Designing a nanobody against a DUF982 protein

The surface covered by this binder combines a stretch of beta strand, neighboring loops and the side of a helix, so it offers hydrophobic side chains, charged groups and exposed backbone. It belongs to a DUF982 domain-containing protein from Phyllobacterium, and the sequence shown may be one domain of that protein. All structures and binding effects here are computed, not measured.

Target sequence: MEDKTFSTPVMVSLGAMGLRFVASAWEALECLRNQWPQQEGVEYKRAVRICRDALEGWMSAAKARQAFVKAAQRAGVFVDNSSLK

Starting nanobody: QVQLQESGGGLVQAGGSLRLSCTTSGFTLSTADSSWFRQAPGEEREFVGAILLRPGKAYYADSVKGRFTISRDNAKNTFYLQMNSLKTEDTAVYYCAAQDVRRPFYSGNFYWGQGTQVTVSS

Modelled complex:
């Protein structure tokens, strides 16, 4: 299983853990499984599925990144990088 | 015990340069992400730049690209922020931060320094 690196990292704020950079589908899955505030809902489940599929070669890193960003936005943990470009 | 200590802050005129240092202990810098943040009075802390071990690249906020550079000296357990062409908008408390990424998510503490003041006068 090969890790799928994102073109740019995603920043999330995970409660007491603070800020974290997520730069791959593997890191995104670890975040979703171990440190996510609510492990439920459509965007969460889709992010888990698509990040796993990317590690198995069925999905691109770009799609995994997009799914992870949507889940992070829904969960209120996404840190907007637009001012950081 | 993990510790990060910033140094090198101070007062500088616009257009000038300043180099911040972050000395680390209690973890191995060569296996960690290294990053800088800043916070101006009344604002939220904002990302400045980072060297991420995976994929081994430096990333910068758009507001500092081309002016700021992060570097590391793993032998000294120290990483740096070189700030050139400083603007009054760069005035803030600067924080270094690190996270050991050998086991990033279950041991996942993001360690912070205490902050150093950088003041850019016109």

Numbering runs sequentially along each chain and follows no antibody scheme. At the start, binder Ser35, Phe47, Ala50, Leu52 and Phe110 gather around target Phe21. The binder's CDR2 loop reaches the target's N-terminal segment, while Phe105 in CDR3 lies against target Arg20 and the helix. Each design is made from the best one so far, the current lead, and compared with it.

For binding to the target, aspartate in place of Thr28 together with leucine in place of Asn109 is predicted to be beneficial. In CDR3, Asn109 only grazes target Met17, whereas leucine settles against it, a natural pairing of hydrophobic side chains. Binder Gln99 and Phe110 gain hydrogen bonds to the backbone of target Leu19 and Met17, respectively, and binder Phe47 reaches target Asn81. Position 28 in CDR1 has no stable contact either way, but the two changes are not tested apart here. Both pass into the current lead.

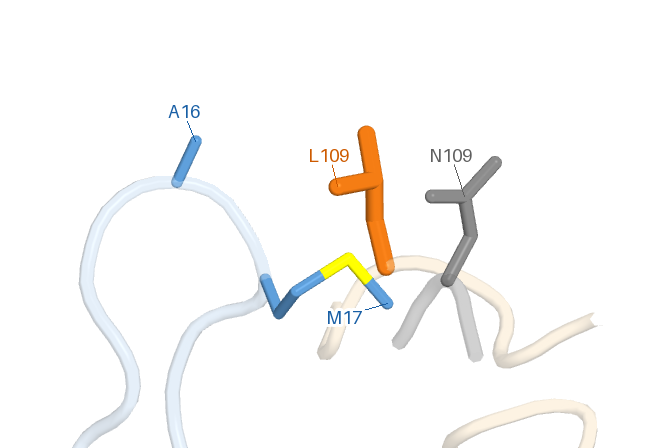
Leucine (orange) in place of Asn109 (gray), beside target Ala16 and Met17 (blue). The close-ups each come from a single predicted structure, whose polar contacts are dashed; some don't hold up in repeat predictions, and the text doesn't count them.

Valine in place of Gln99 likely disfavors complex formation. Its side chain cannot supply the hydrogen bond that this CDR3 glutamine makes to the backbone of target Leu19, and it finds no lasting contact of its own. Binder Phe110 also loses its hold on target Met17 and Gly18, suggesting that in this setting the glutamine helps seat the loop.

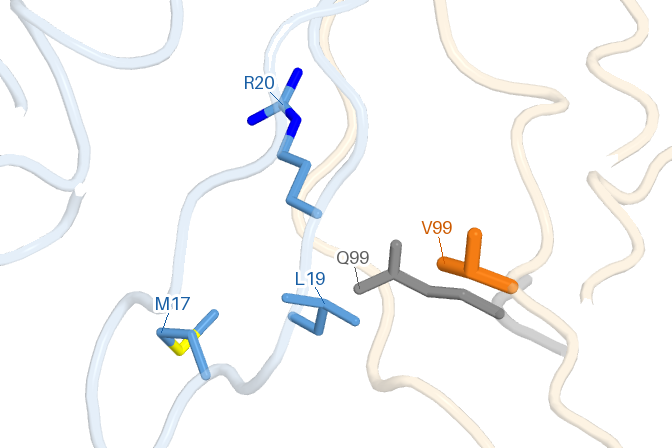
Valine in place of Gln99, near target Met17, Leu19 and Arg20.

A design with threonine in place of Asp28 and serine in place of Thr31 is built from the current lead. Toward the target, it is predicted to be the weaker binder. Neither CDR1 position has a stable target contact before or after, yet binder Phe110 again lets go of target Met17 and Gly18. The local contacts do not explain this.

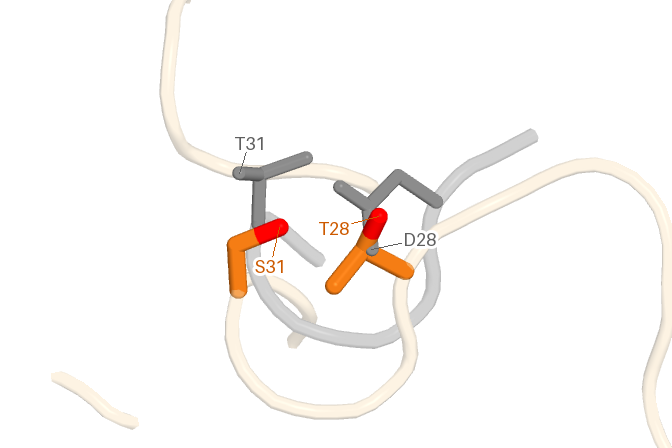
Threonine in place of Asp28 and serine in place of Thr31, with no target residue close enough to draw.

Calculations indicate that serine in place of Pro55 with methionine in place of Gln99 strongly disfavors complex formation. In the current lead, Pro55 of CDR2 rests on target Thr5, and Gln99 bonds to the backbone of target Leu19. The variant cannot be placed reliably on the target. Losing proline's rigidity or glutamine's amide could each contribute.

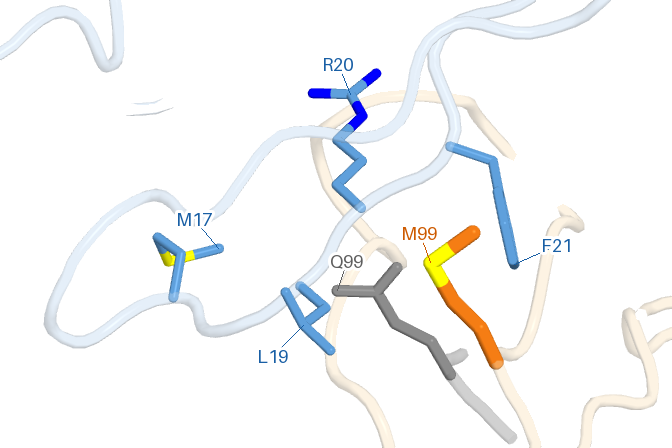
Methionine in place of Gln99, near target Met17, Leu19, Arg20 and Phe21.

For predicted binding, threonine in place of Asp33 with methionine in place of Arg103 is very harmful. Beforehand, Asp33 in CDR1 brushes target Phe21, and Arg103 in CDR3 lies against target Trp26, the kind of aromatic ring that suits arginine's flat, charged end. Two charges disappear at once and no dependable complex emerges, so the cause stays open.

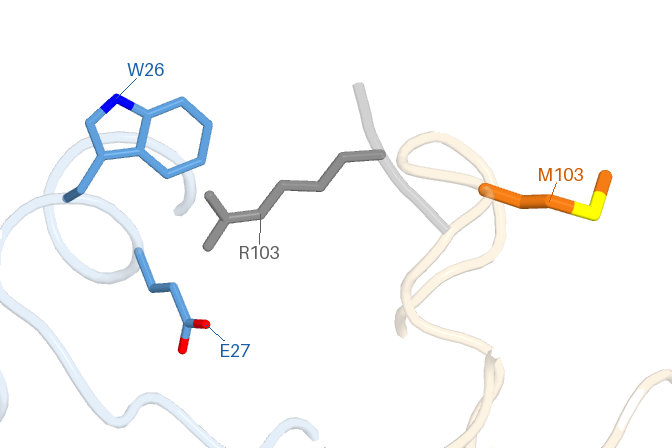
Methionine in place of Arg103, overlaid on the earlier design's pose near target Trp26 and Glu27.

Glycine in place of Pro104 with leucine in place of Tyr106 likely favors complex formation. Tyr106 has no steady partner, but leucine nestles among target Arg20, Glu30, Cys31 and Gln35. Next door in CDR3, Phe105 gains a backbone hydrogen bond to target Arg20 and contacts with target Phe21 and Val22. Position 104 gives up a faint touch on target Glu30, and binder Gln99 loses its bond to target Leu19. Glycine may free the loop to bring both hydrophobic side chains into place. This design becomes the current lead.

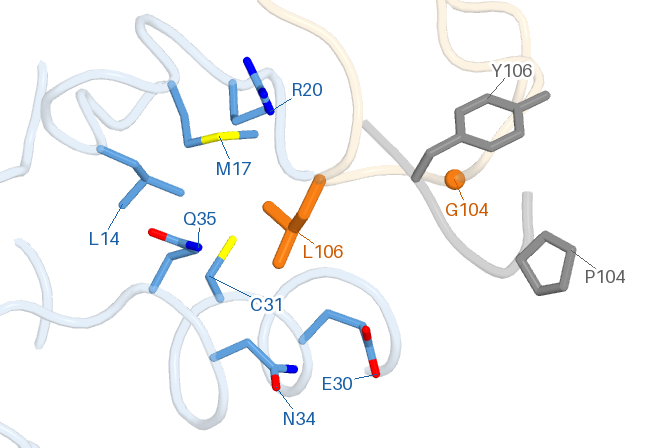
Leucine in place of Tyr106 and glycine in place of Pro104, with the old binder overlaid on the new pose near target Arg20, Glu30, Cys31 and Gln35.

With leucine in place of Tyr59 and phenylalanine in place of Leu109, the next design is expected to be a much weaker binder. Tyr59 in CDR2 spans target Thr8 and Pro9, while leucine reaches only Pro9. Phe109 touches target Ala16 as well as Met17, but binder Ala50 parts from target Phe21. Either change could be responsible, and an added contact evidently need not mean a better design.

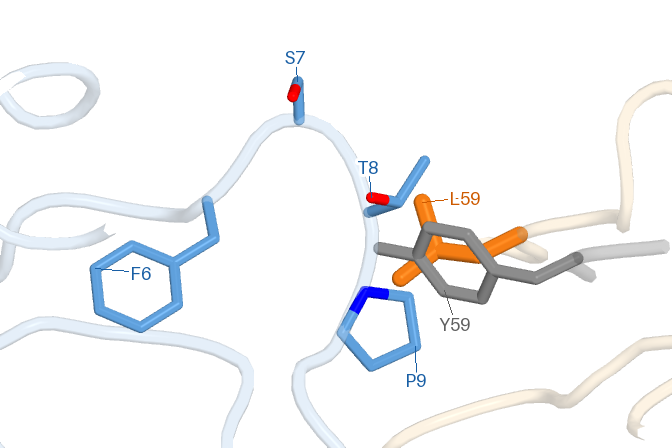
Leucine in place of Tyr59, beside target Phe6, Ser7, Thr8 and Pro9.

Calculations indicate that valine in place of Tyr59 with tryptophan in place of Leu109 strongly disfavors complex formation. No trustworthy arrangement is found, so the new contacts are unknown. As in the previous design, a ring is removed beside target Pro9 while bulk is added beside target Met17, and the two effects remain entangled.

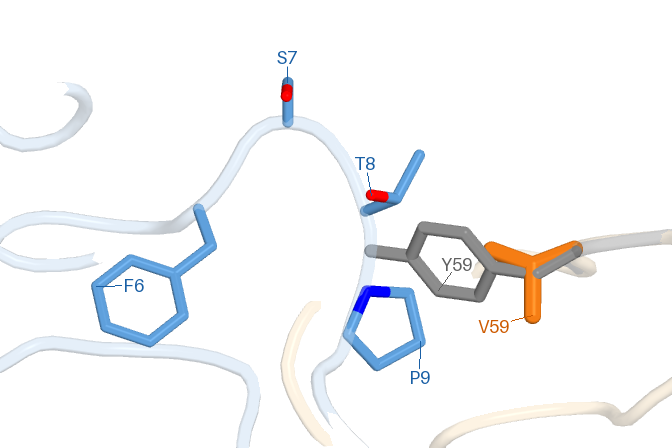
Valine in place of Tyr59, overlaid on the earlier design's pose near target Thr8 and Pro9.

For binding to the target, tyrosine in place of Leu106 with asparagine in place of Leu109 is predicted to be very harmful. Both restore starting residues. Tyrosine only skims target Met17, Arg20 and Gln35, abandoning leucine's contacts with the helix, and Asn109 has no stable partner. Binder Phe105 loses target Phe21, while binder Gly108 and Phe110 lose backbone hydrogen bonds, so much of CDR3 seems to loosen.

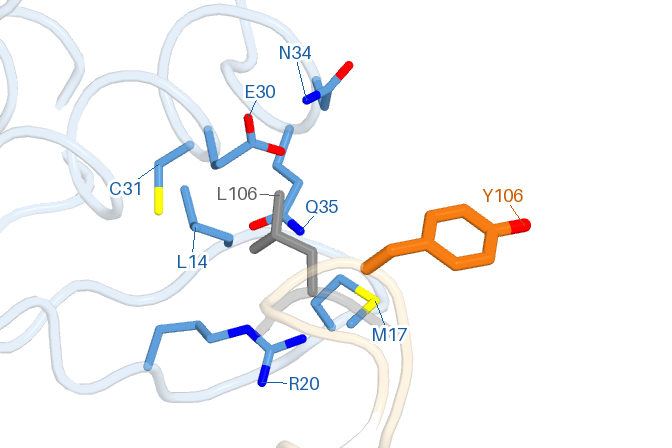
Tyrosine in place of Leu106, near target Met17, Arg20, Glu30, Cys31 and Gln35.

Leucine in place of Arg54 likely leaves complex formation about unchanged. This CDR2 residue trades a salt bridge with target Asp3 for glancing contacts with target Ala23 and Glu27. Salt bridges exposed to water often contribute little, which may be the case here. The current lead keeps its arginine.

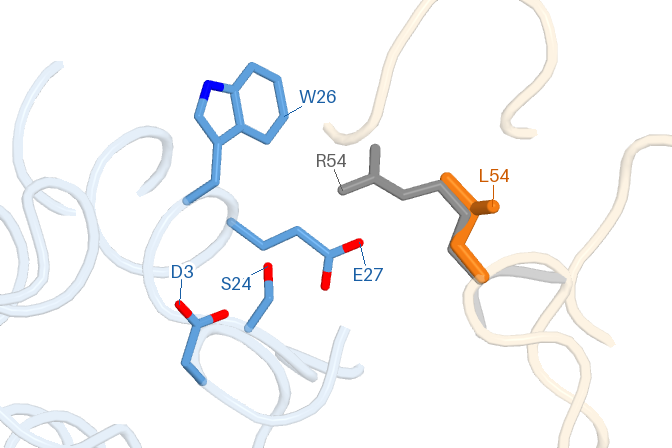
Leucine in place of Arg54, near target Asp3, Ser24, Trp26 and Glu27.

Another design carries arginine in place of Phe105 and leucine in place of Phe110. It is modelled as a far weaker binder. Arg105 forms a salt bridge with target Glu27 and still meets Phe21, but loses target Arg20, Val22 and Cys31. Leu110 retains only target Leu19, binder Gln99 leaves target Arg20, and the whole binder shifts. The new charge pair apparently cannot make up for what the two phenylalanines provide.

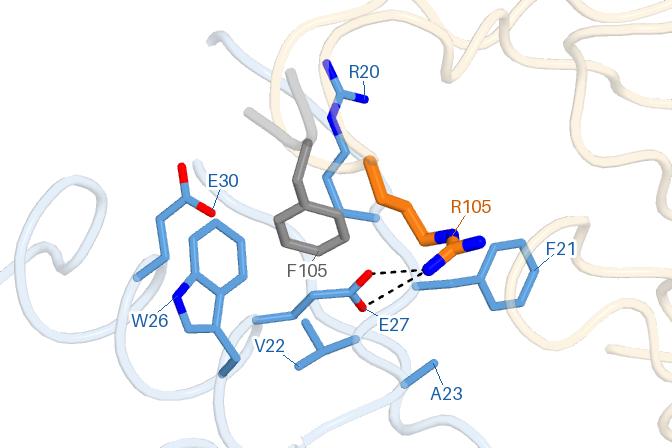
Arginine in place of Phe105, near target Arg20, Phe21, Val22 and Glu27.

Calculations indicate that asparagine in place of Ser107 is roughly neutral toward complex formation. Both small polar residues make only marginal contact with target Met17, so this CDR3 side chain seems to do little at the interface. The change is not kept.

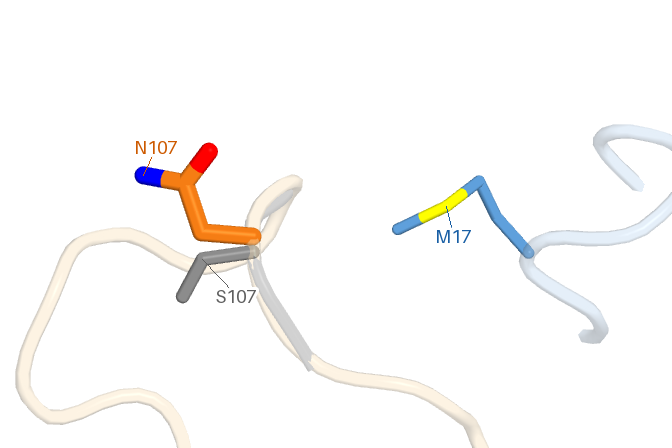
Asparagine in place of Ser107, beside target Met17.

For predicted binding, phenylalanine in place of Tyr59 is essentially inconsequential. The ring covers target Thr8 and Pro9 as before. Because only the hydroxyl is removed, this clean comparison suggests that the group is dispensable. The current lead stands.

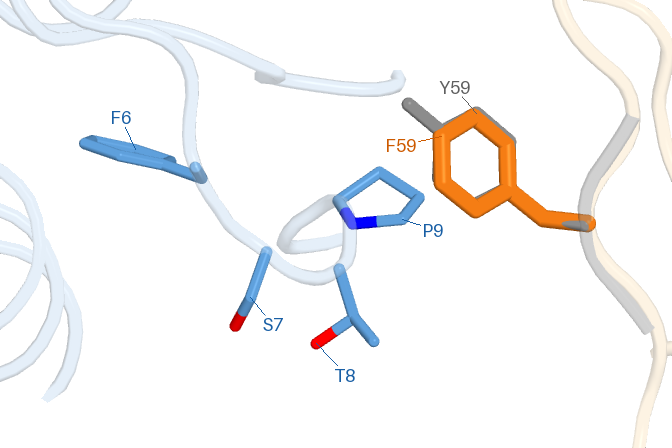
Phenylalanine in place of Tyr59, beside target Thr8 and Pro9.

Asparagine in place of Pro55 with tryptophan in place of Tyr59 likely leaves complex formation much as it is. Position 55 exchanges target Thr5 for a light touch on Ala23. The larger ring at 59 keeps target Pro9, leaves Thr8 and reaches Met11 and Phe21. Binder Arg54 gains a salt bridge with target Glu27 and a hydrogen bond to the backbone of target Phe21. Gains and losses may cancel, and neither change is adopted.

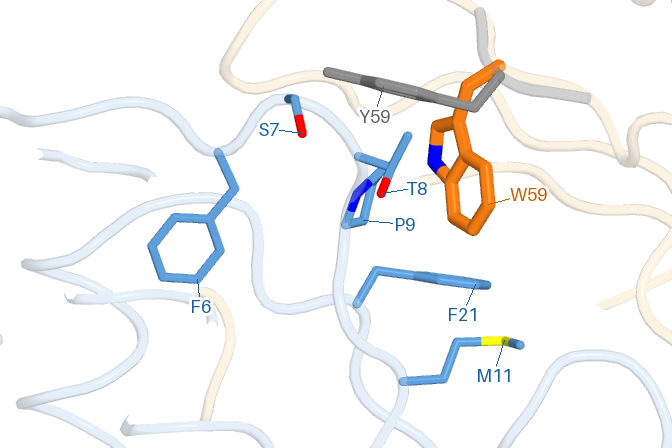
Tryptophan in place of Tyr59, near target Thr8, Pro9, Met11 and Phe21.

Built with phenylalanine in place of Leu52 and leucine in place of Arg54, the next design is predicted to bind far more weakly. In the current lead, Leu52 of CDR2 fits against target Pro9 and Phe21, and Arg54 pairs with target Asp3. The variant has no reliable placement. Since leucine at 54 is tolerated alone, suspicion falls on the ring at 52, which may be too large.

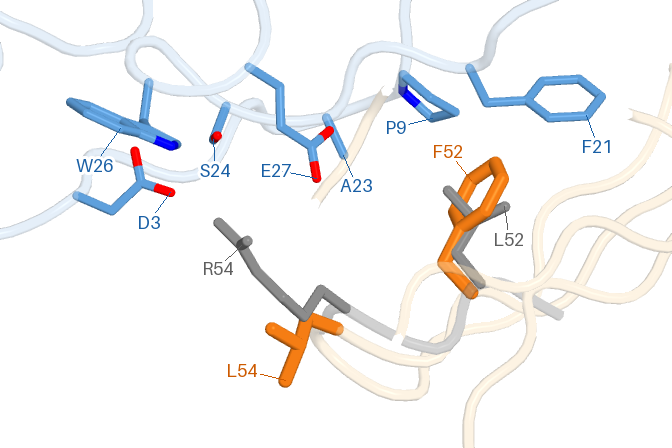
Phenylalanine in place of Leu52 and leucine in place of Arg54, near target Asp3, Pro9, Phe21 and Glu27.

Calculations indicate that asparagine in place of Leu109, on its own, is about neutral toward complex formation. Close contact with target Met17 fades to a brush with Met17 and Arg20, and binder Leu106 loses target Arg20. Leu109 stays in the current lead, but it appears replaceable. The large loss seen when this change accompanies tyrosine at 106 therefore probably owes most to position 106.

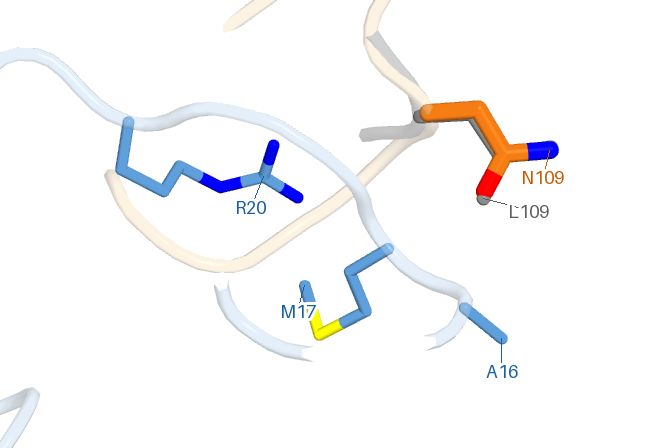
Asparagine in place of Leu109, near target Ala16, Met17 and Arg20.

For binding to the target, histidine in place of Phe105 with tryptophan in place of Leu106 is computed to be very harmful. Tryptophan keeps most of leucine's partners, but the more polar histidine holds none of phenylalanine's, and binder Phe110 detaches from target Met17 and Gly18. Histidine may suit the site poorly, or its bulky neighbor may push it out.

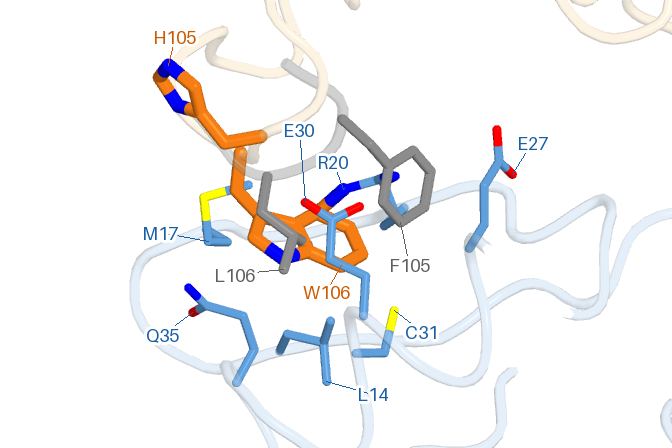
Tryptophan in place of Leu106 and histidine in place of Phe105, near target Arg20, Glu27, Glu30 and Cys31.

Tyrosine in place of Leu52 likely disfavors complex formation to a large degree. Leucine's fit against target Pro9 and Phe21 gives way to a complex too uncertain to interpret. This time the change is isolated, and it agrees with the phenylalanine result: the space seems to accept a branched aliphatic side chain but not these aromatic rings.

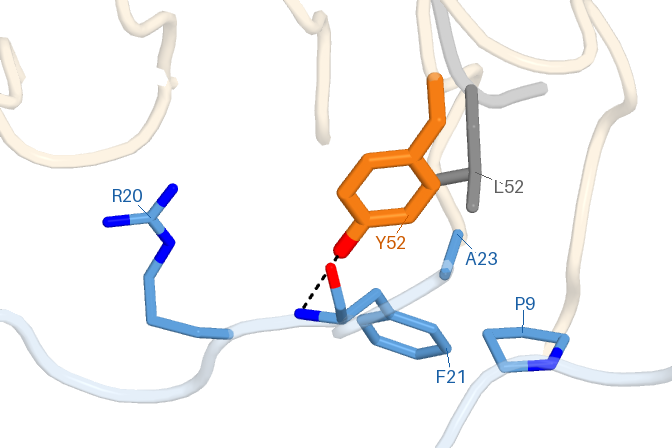
Tyrosine in place of Leu52, near target Pro9, Arg20, Phe21 and Ala23.

Valine in place of Gln99 is tried again, now on the current lead with Gly104 and Leu106. Toward the target, this design is predicted to be the stronger binder. Glutamine lies against target Arg20, which valine scarcely reaches, but framework Trp112 gains contact with target Leu19. Unlike in the earlier attempt, glutamine has no hydrogen bond to Leu19 left to lose, which may explain why the same change now helps. Valine is kept.

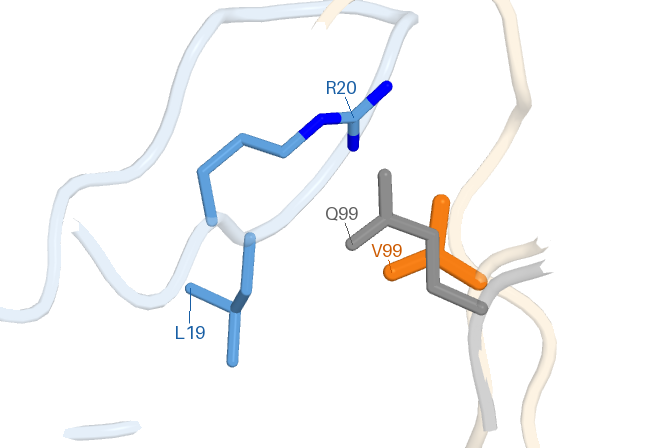
Valine in place of Gln99, beside target Leu19 and Arg20.

This design is the best overall and is predicted to bind far better than the start. It carries aspartate in place of Thr28, valine in place of Gln99, glycine in place of Pro104, and leucine in place of both Tyr106 and Asn109. Its interface is modelled with confidence.

Final sequence: QVQLQESGGGLVQAGGSLRLSCTTSGFDLSTADSSWFRQAPGEEREFVGAILLRPGKAYYADSVKGRFTISRDNAKNTFYLQMNSLKTEDTAVYYCAAVDVRRGFLSGLFYWGQGTQVTVSS

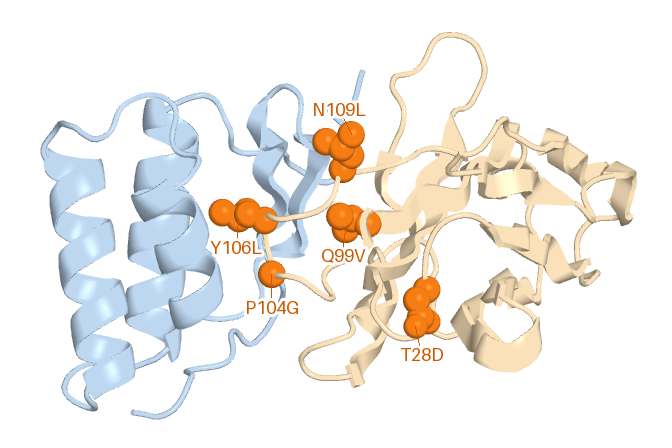
The whole final complex, with the target pale blue, the binder pale orange and side chains that differ from the start as orange spheres.

The predictions favor a binder that surrounds target Leu19 and Phe21 with a mostly hydrophobic surface, supplied here by Ser35, Phe37, Phe47, Ala50, Leu52, Phe105, Phe110 and Trp112. Between the target's strand and helix, they favor phenylalanine at binder position 105 and leucine at 106, accompanied by glycine at 104. Backbone hydrogen bonds tie CDR3 to target Met17 and Arg20, and the framework to target Asn81 and Leu84. At binder position 99, glutamine is preferred while it bonds to the target backbone, and valine in the loop where that bond is gone.

Binder position 59 accepts each aromatic ring tried against target Pro9, and positions 54, 107 and 109 tolerate the single changes tested. The predictions argue against an aromatic ring at 52 and, less directly, tyrosine at 106. Paired changes also counsel against polar or charged residues at 105, against combining an aliphatic residue at 59 with an aromatic one at 109, and against removing the charges at 33 and 103 together. On this surface, a close hydrophobic fit and well-placed backbone appear to count for more than an added salt bridge.